Design review of a minibinder against Mth938 domain-containing protein

The target was Mth938 domain-containing protein, possibly represented by just one domain, with this sequence: MTSPTVKALSWGIMEIPDVGNGKDFKLWPGGGREWNWGETGTRHRPGIQVSDIEELITKGATVVVLSRGFENKLRVDAGVLDYLADKNVSVHIAATPEAVTMYNSLAGTTLVGGLFHSTC

The starting design was this 64-residue minibinder: QSFTIIEFEYRFKGDSYARIYRRGKTYYVAVYLKLKNGETYSLFPKPSKEEAEKFAKEIKELFQ

Backbone model:
């Protein structure tokens, strides 16, 4: 299963041909979907939670890319690093443009998953 | 569970670093890169202290 790639990125919009177009996404080997922060109660602080990540792991990701938004306002909750360490999963965290570049470079050769936020 | 710090750190120009942590029997290399066009934080699990040290040294050499 290959992870879908991000074709285009701008403020507030990501274009992912095999998944859709929208503001926020979860992507994993073989698929993805829009990421609705209300499902888990995620906010910019304390940020991305374990409950946001679990689906990526269940879907087979062995490497995870987490975007913090264009302005790095989205944090990563401290428990996420512990959770991913327990699963022996490497993680990369960056502002959204760098995160998309890194994710796309990994998608051809690894079981990469990602969480992407295309505003602040 | 929190990471147990093993202070073995290479610092690079621009606040970048490679640092080794331990949790249980697994070692991790944290790599923080602060470059002109952005910053990234990565955490790589390694199966041993020796593998972690080798990786951290390779990272250091890439930025020397």
């Amino acid at each position: 299963m290959t992870s879908p790639t991000v074709k285009a990125l701008s403020w507030g919009i990501m274009e992912i041909p095999d998944v859709g177009n929208g503001k926020d996404f979860k992507l994993w080997p073989g698929g993805g979907r829009e990421w609705n922060w209300g499902e888990t109660g995620t906010r910019h602080r304390p940020g991305i939670q374990v409950s946001d990540i679990e689906e990526l792991i269940t879907k087979g990701a062995t490497v995870v890319v987490l975007s913090r938004g264009f302005e790095n306002k989205l944090r990563v909750d401290a428990g996420v690093l512990d959770y991913l360490a327990d699963k022996n999963v490497s993680v990369h965290i960056a502002a959204t443009p760098e995160a998309v570049t890194m994710y796309n470079s990994l998608a051809g050769t690894t079981l990469v998953g990602g969480l992407f936020h295309s505003t602040c | 569970q929190s990471f147990t710090i093993i202070e073995f750190e290479y610092r690079f120009k621009g606040d970048s670093y490679a640092r080794i942590y331990r949790r249980g029997k697994t070692y991790y290399v944290a790599v923080y890169l602060k470059l002109k066009n952005g910053e990234t934080y990565s955490l790589f699990p390694k199966p041993s202290k020796e593998e972690a040290e080798k990786f951290a040294k390779e990272i250091k050499e890439l930025f020397q």

All structures and binding outcomes described here were computed, and none was measured.

The first variant, F3L+R23G+F44L, pushed predicted binding far below that of the starting design. Originally, binder F3 had rested against target L81 and A85, binder R23 had lain against target D82 and formed a salt bridge with D86, and binder F44 had leaned on target H92. The variant could not be placed on the target with confidence, so its contacts were unknown. Giving up two aromatic rings and a charge pair together was plausibly too much, although no single mutation could be blamed. The starting design remained the reference, the design to beat.

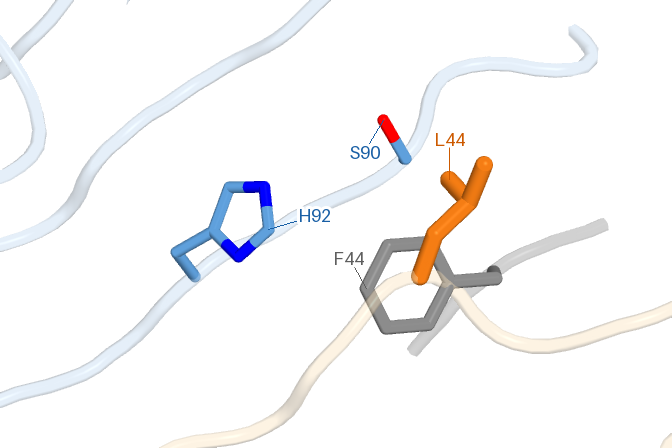
F44L beside target S90 and H92, with the variant laid onto the earlier design's pose, the old side chain in gray, the new one in orange and target residues in blue. These views use one predicted model apiece and draw its polar contacts as dashes; the text follows the consensus of the predictions, so the two can differ.

The I5N+T40I+Y41F variant was assessed next, and its predicted binding was stronger than that of the reference. Binder positions 40 and 41 lie on the fourth strand, which paired with a target strand through backbone hydrogen bonds. T40 had reached only target A94, whereas I40 also met E98 and M102 on a target helix. Binder F41 kept the backbone bond to target I93 and added contact with L81. Neither residue at binder loop position 5 engaged the target consistently. Extra nonpolar contact along the strand was a reasonable explanation, but the mutations came as a set, and all three were carried into the new reference.

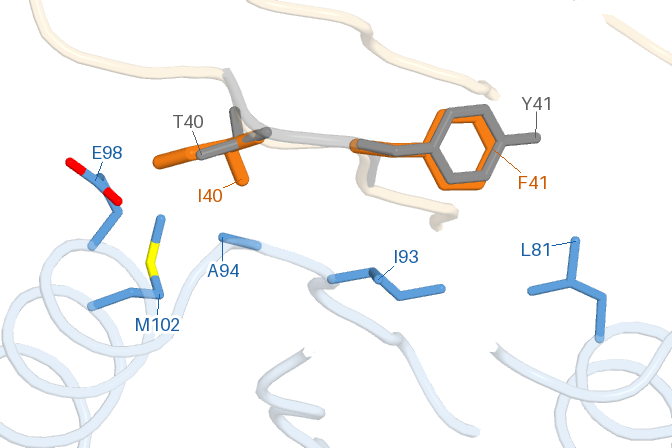
T40I and Y41F with target L81, I93, A94, E98 and M102.

Grafting F3Y+R23K+L43V onto the reference left its modelled grip on the target about the same. Binder Y3 lost the contacts that phenylalanine had made with target L81 and A85. Binder K23 kept the salt bridge to target D86 but not arginine's links to D82. Binder V43 preserved the backbone bond to target V91 and added side-chain contact there. Elsewhere, binder I40 came away from target A94 and E98, and binder F41 from L81. That so much could go at no clear cost suggested that these contacts were dispensable or compensated in this combination. The variant was not kept.

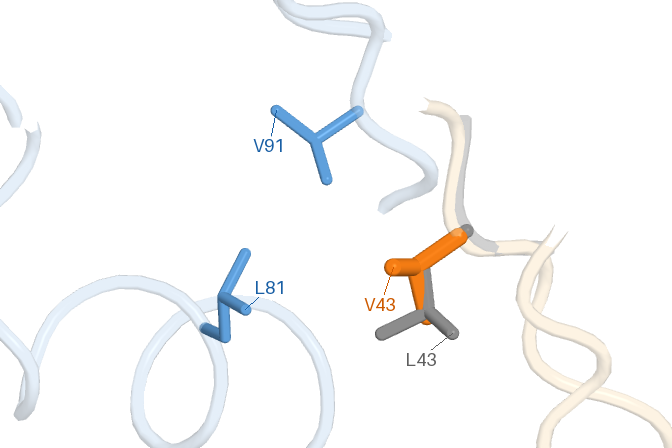
L43V with target L81 and V91.

What S42M produced was essentially unaltered predicted binding. On the binder's fourth strand, serine had both touched target H92 and hydrogen-bonded to it, while methionine only lay against it. New contacts linked binder E39 to target R68 by a salt bridge, binder F41 to target I93 and binder F44 to target S90, while binder I40 lost target A94 and E98. Either the serine hydrogen bond mattered little or the gains offset it. The reference kept S42.

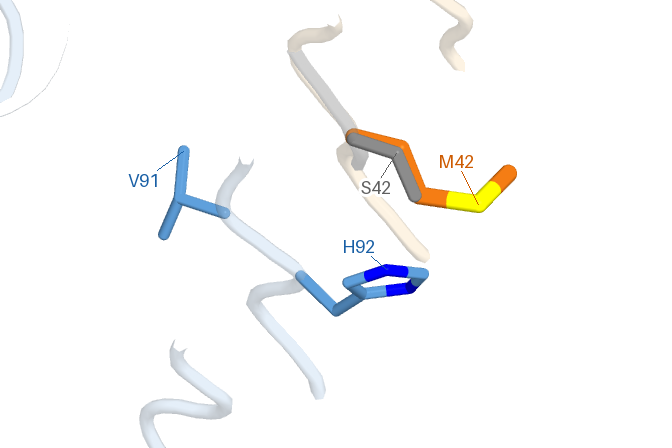
S42M with target V91 and H92.

For Q1S, the prediction was a tighter binder than the reference. Neither glutamine nor serine at the binder's flexible N-terminus held a lasting contact with the target, so the contacts did not explain the gain. The mutation was carried forward.

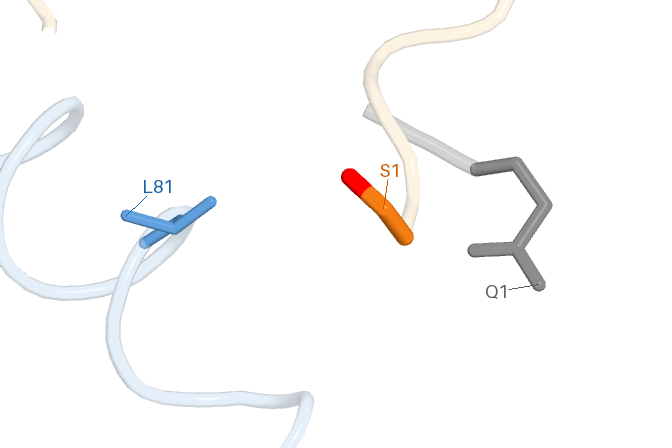
Q1S near target L81, with the old binder laid onto the new pose.

F41I drove computed binding sharply downward. Binder I41 retained the backbone bond to target I93 but no longer reached L81. Binder F3 also lost its contact with target A85, and binder Y28 lost its hydrogen bond to that residue's backbone. New contacts from binder L43 to target V91 and from binder F44 to target S90 did not make up the difference. The L81 contact alone was an unlikely cause, since it had also vanished in F3Y+R23K+L43V without a penalty. More probably, the aromatic ring filled space between strand and target helix in a way that the shorter, branched isoleucine could not, supporting the neighboring contacts. F41 stayed.

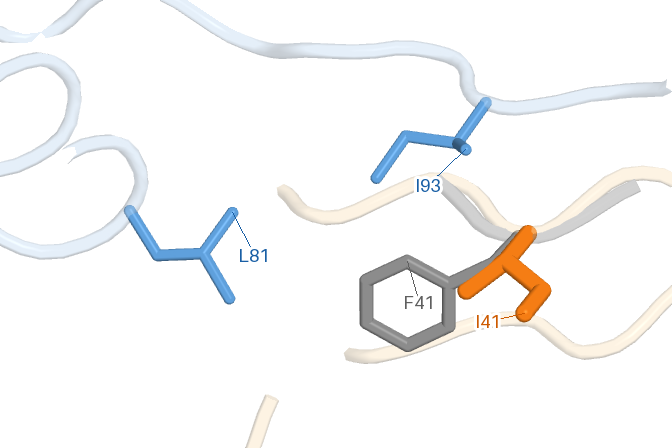
F41I with target L81 and I93.

The T26K variant came next, and it was predicted to bind more strongly than the reference. Threonine, on the binder's third strand, had made no persistent contact with the target, and lysine only grazed target D86. Binder R23 meanwhile stopped resting against target D82. An added positive charge near these aspartates could have helped, since electrostatic attraction does not require close contact, but the structure gave only thin support for that reading. K26 became part of the reference.

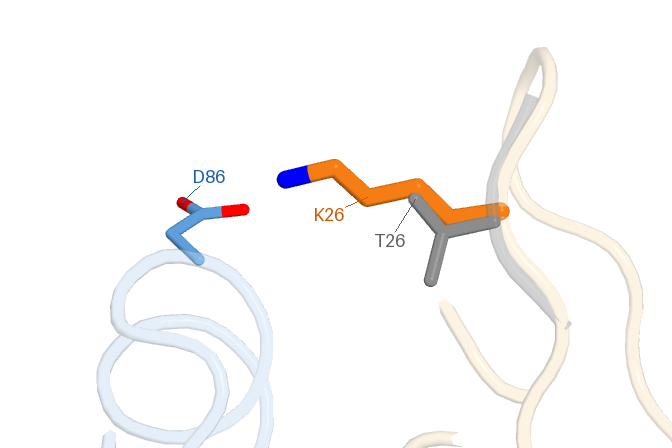
T26K with target D86.

Introducing R23G into the reference greatly loosened its predicted grip. Arginine, on the binder's second strand, had formed a salt bridge with target D86, and glycine had no side chain to replace it. The binder shifted on the target, and both binder F3's contact with target A85 and binder Y28's hydrogen bond to it were lost. The charge pair thus seemed to anchor the binder on this helix, though glycine's flexibility may also have unsettled the strand. This mutation could have accounted for much of the first variant's loss as well. R23 was retained.

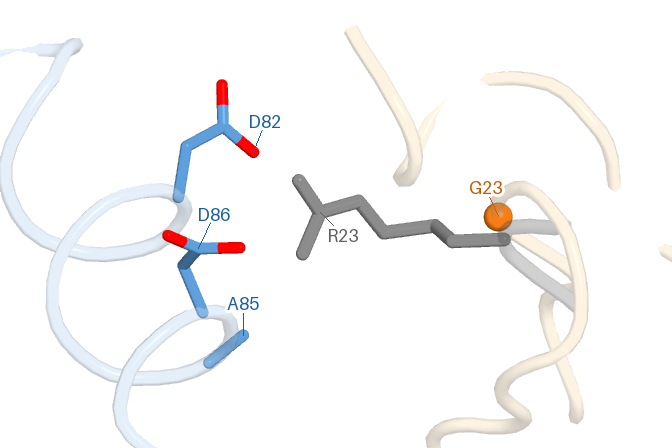
R23G with target D82, A85 and D86.

What R23N+Y28F+L43F yielded was weaker predicted binding. Binder N23 merely brushed target D82 and made no salt bridge with D86, although binder K26 now formed one. Binder F28 stayed against target A85 without the hydrogen bond, and binder F43 kept its backbone bond to target V91 while adding side-chain contact with V91 and L81. Around them, binder F3 moved from target A85 toward D82, binder F44 gained target S90, binder F41 lost target L81, and binder S2 lost a backbone hydrogen bond to target D82. Removing the charge at binder position 23 was a likely contributor, given the glycine result, but crowding by the larger F43 could not be excluded. None of the mutations was adopted.

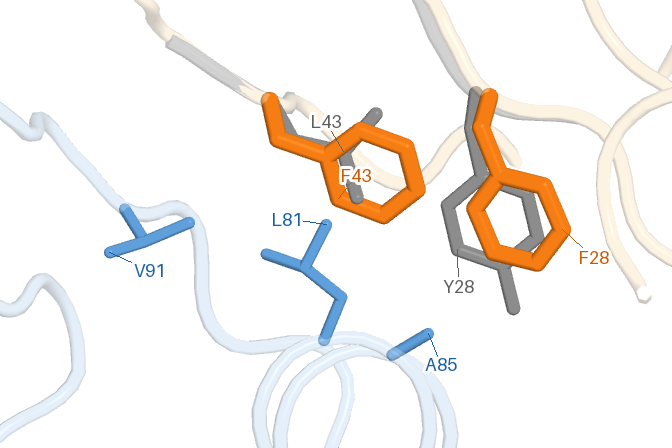
L43F and Y28F with target L81, A85 and V91.

With S48T, the binder was predicted to be on par with the reference. This binder loop position lay away from the target with either residue, so the added methyl group had nothing there to engage. Serine was kept.

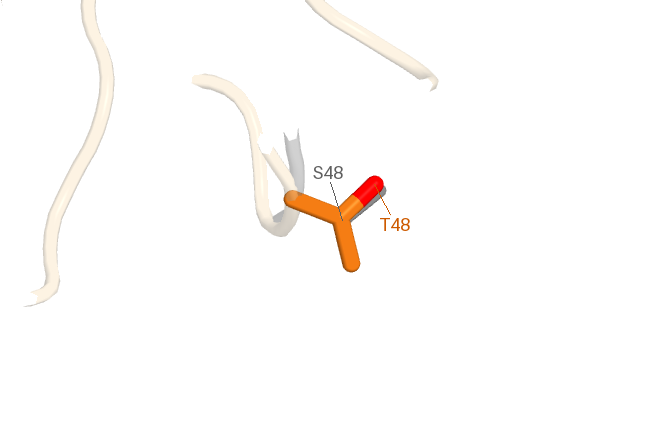
S48T, with no target residue close enough to be drawn.

N37S moved modelled binding in neither direction to any clear degree. Asparagine and serine in this binder loop each just skimmed target E98, and exchanging one small polar residue for another at the rim apparently mattered little. The reference was unchanged.

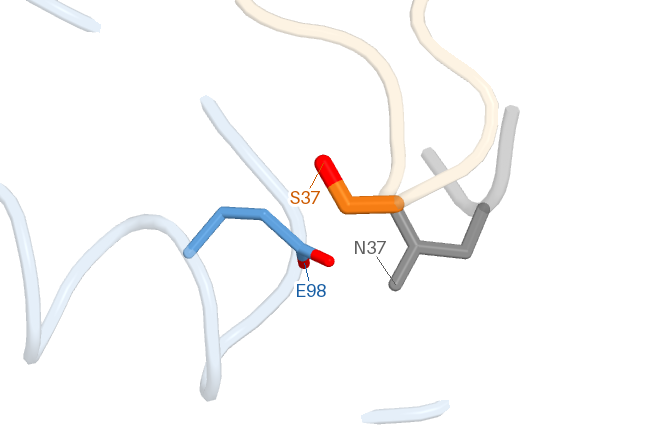
N37S with target E98.

The Y32M variant was examined next, and its computed binding matched that of the reference closely. Position 32, on the binder's third strand, had no stable contact with the target before or after, which fitted the outcome. The mutation was not carried forward.

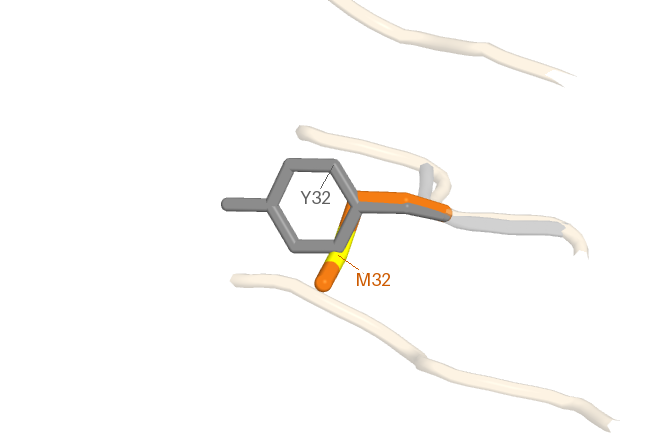
Y32M, with no target residue close enough to be drawn.

Placing Y28F alone on the reference left its expected grip much as it was. Without the hydroxyl, this residue on the binder's third strand could not hydrogen-bond to the backbone of target A85, but its ring still lay against that alanine. The hydrogen bond therefore appeared dispensable, and the loss in R23N+Y28F+L43F more likely came from the other mutations or from the combination. Y28 stayed.

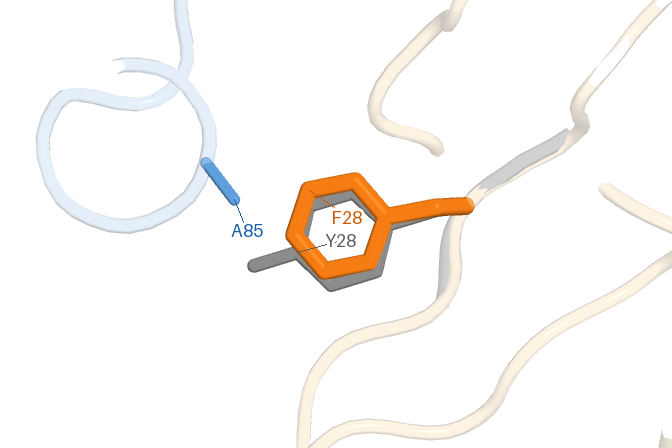
Y28F with target A85.

What Y28R gave was much weaker predicted binding. Binder R28 lost both the hydrogen bond and the close contact with target A85 and made only glancing contact with N88. Binder S2's backbone bond to target D82 and binder F41's contact with target L81 also disappeared, while binder F44 gained target S90. Read alongside Y28F, this pointed to the ring as the important feature. An alanine leaves a shallow nonpolar patch on a helix, which a flat ring can cover better than a flexible, charged chain. Positive charge near this helix was evidently not enough by itself, and the variant was dropped.

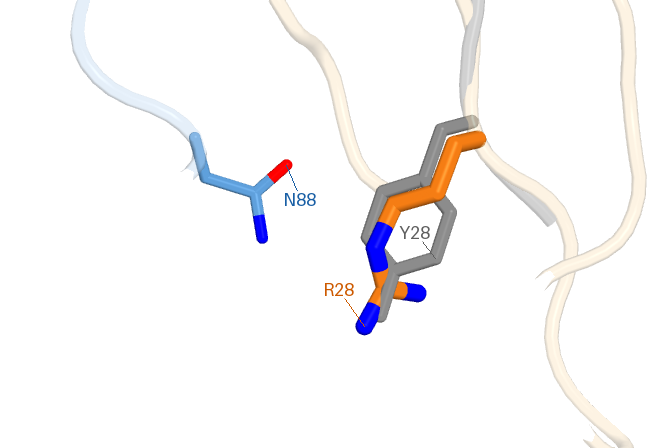
Y28R with target N88, with the old binder laid onto the new pose.

For F41Y, the prediction was a binder about level with the reference. Binder Y41 kept both the contact with target L81 and the backbone bond to I93. Together with F41I, this suggested that the position needed an aromatic ring and was indifferent to the hydroxyl. Because the mutation reversed Y41F, it also hinted that the gain from I5N+T40I+Y41F owed more to the other two mutations, though the background had changed since then. F41 remained.

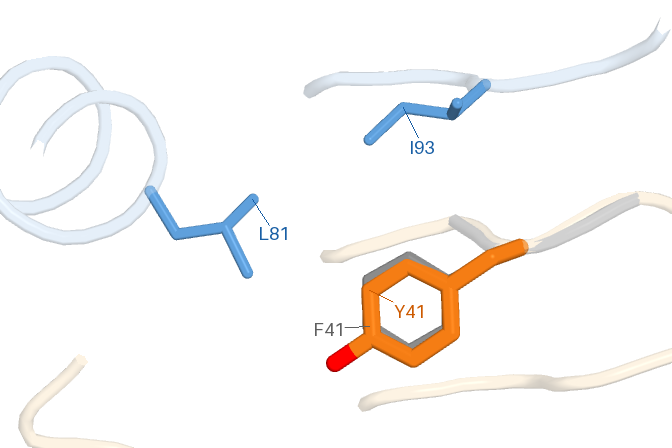
F41Y with target L81 and I93.

E39A sent predicted binding essentially nowhere. Glutamate, on the binder's fourth strand, had made only marginal contact with target N72, I93, A94 and A95, and alanine kept all of it except N72. The salt bridge to target R68 seen in the S42M variant was absent from the reference, so there seemed to be little to lose. The reference kept E39.

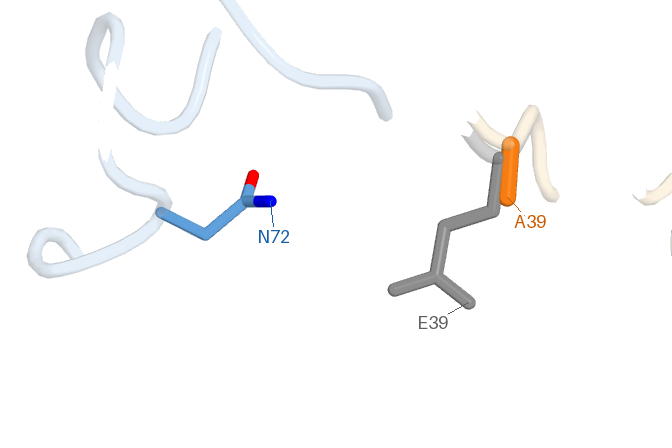
E39A with target N72.

The L43I variant followed, and its modelled binding was comparable to that of the reference. Binder I43 held the backbone bond to target V91 and added side-chain contact with V91 and L81. Binder R23 gained target A85, but binder F41 lost target L81, so contact seemed to be redistributed more than increased. Every residue modelled in a confident complex at position 43 kept the backbone bond, as expected for an interaction that does not use the side chain. Leucine was retained.

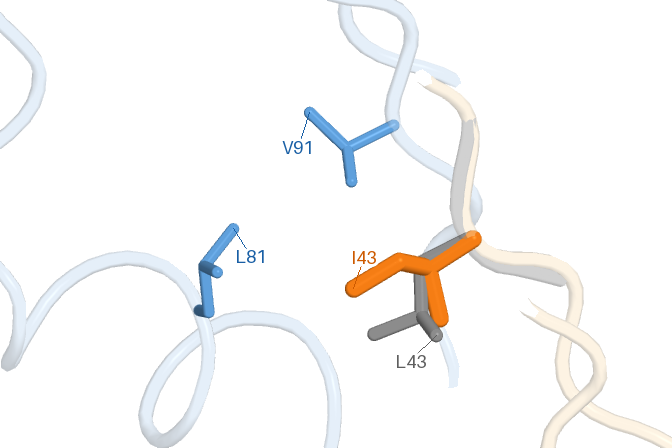
L43I with target L81 and V91.

Putting I40V into the reference left its predicted grip about unchanged. The shorter valine on the binder's fourth strand gave up target A94 and E98 but still met M102. The original threonine, similar in size but polar, had not engaged M102, so nonpolar contact with that methionine may have been the useful part. I40 was kept.

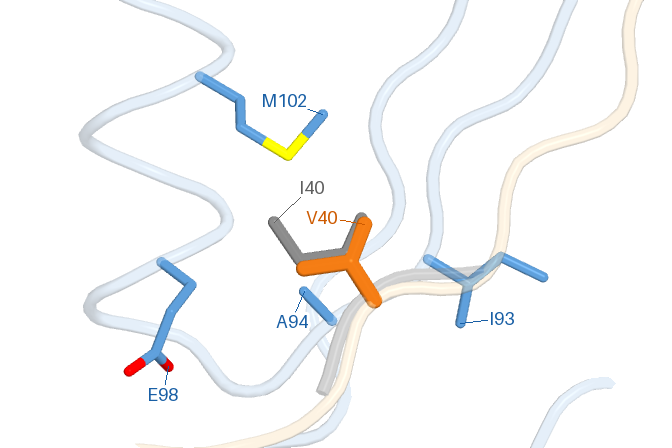
I40V with target I93, A94, E98 and M102.

The best design overall was the reference established by T26K, carrying Q1S+I5N+T26K+T40I+Y41F. It was predicted to bind far better than the starting design, with a confidently modelled interface, and had this sequence: SSFTNIEFEYRFKGDSYARIYRRGKKYYVAVYLKLKNGEIFSLFPKPSKEEAEKFAKEIKELFQ

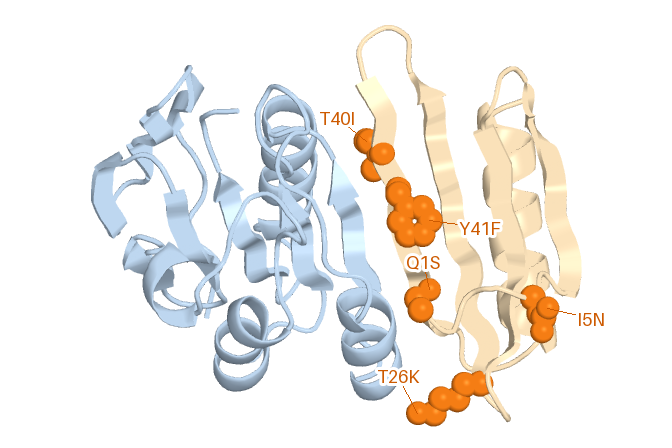
The whole final complex, with the target in pale blue, the binder in pale orange and the side chains that differ from the start as orange spheres.

The predictions favored a binder that paired its fourth strand with the target's strand, through backbone bonds from binder 41 to target I93 and from binder 43 to target V91, while also holding the helix that carries target L81, D82, A85 and D86. The clearest side-chain preferences were an aromatic ring at binder 41 beside target L81, another at binder 28 over target A85, and a positive charge at binder 23 facing target D86. Phenylalanine or tyrosine served at either aromatic position. Arginine was the best-supported choice at 23, since lysine was tolerated there but tested only in combination.

The predictions also favored lysine at binder 26 near target D86 and, for reasons the contacts did not reveal, serine at binder 1. Isoleucine or valine suited binder 40 against target M102, and leucine or isoleucine suited binder 43. Binder S2, F3, F44 and P45 completed the modelled interface but were never varied alone, while binder 32, 37, 39, 42 and 48 each accepted the one substitution tried. The changes to avoid were removing the charge at binder 23, especially with glycine, and replacing the ring with arginine at binder 28 or with isoleucine at binder 41.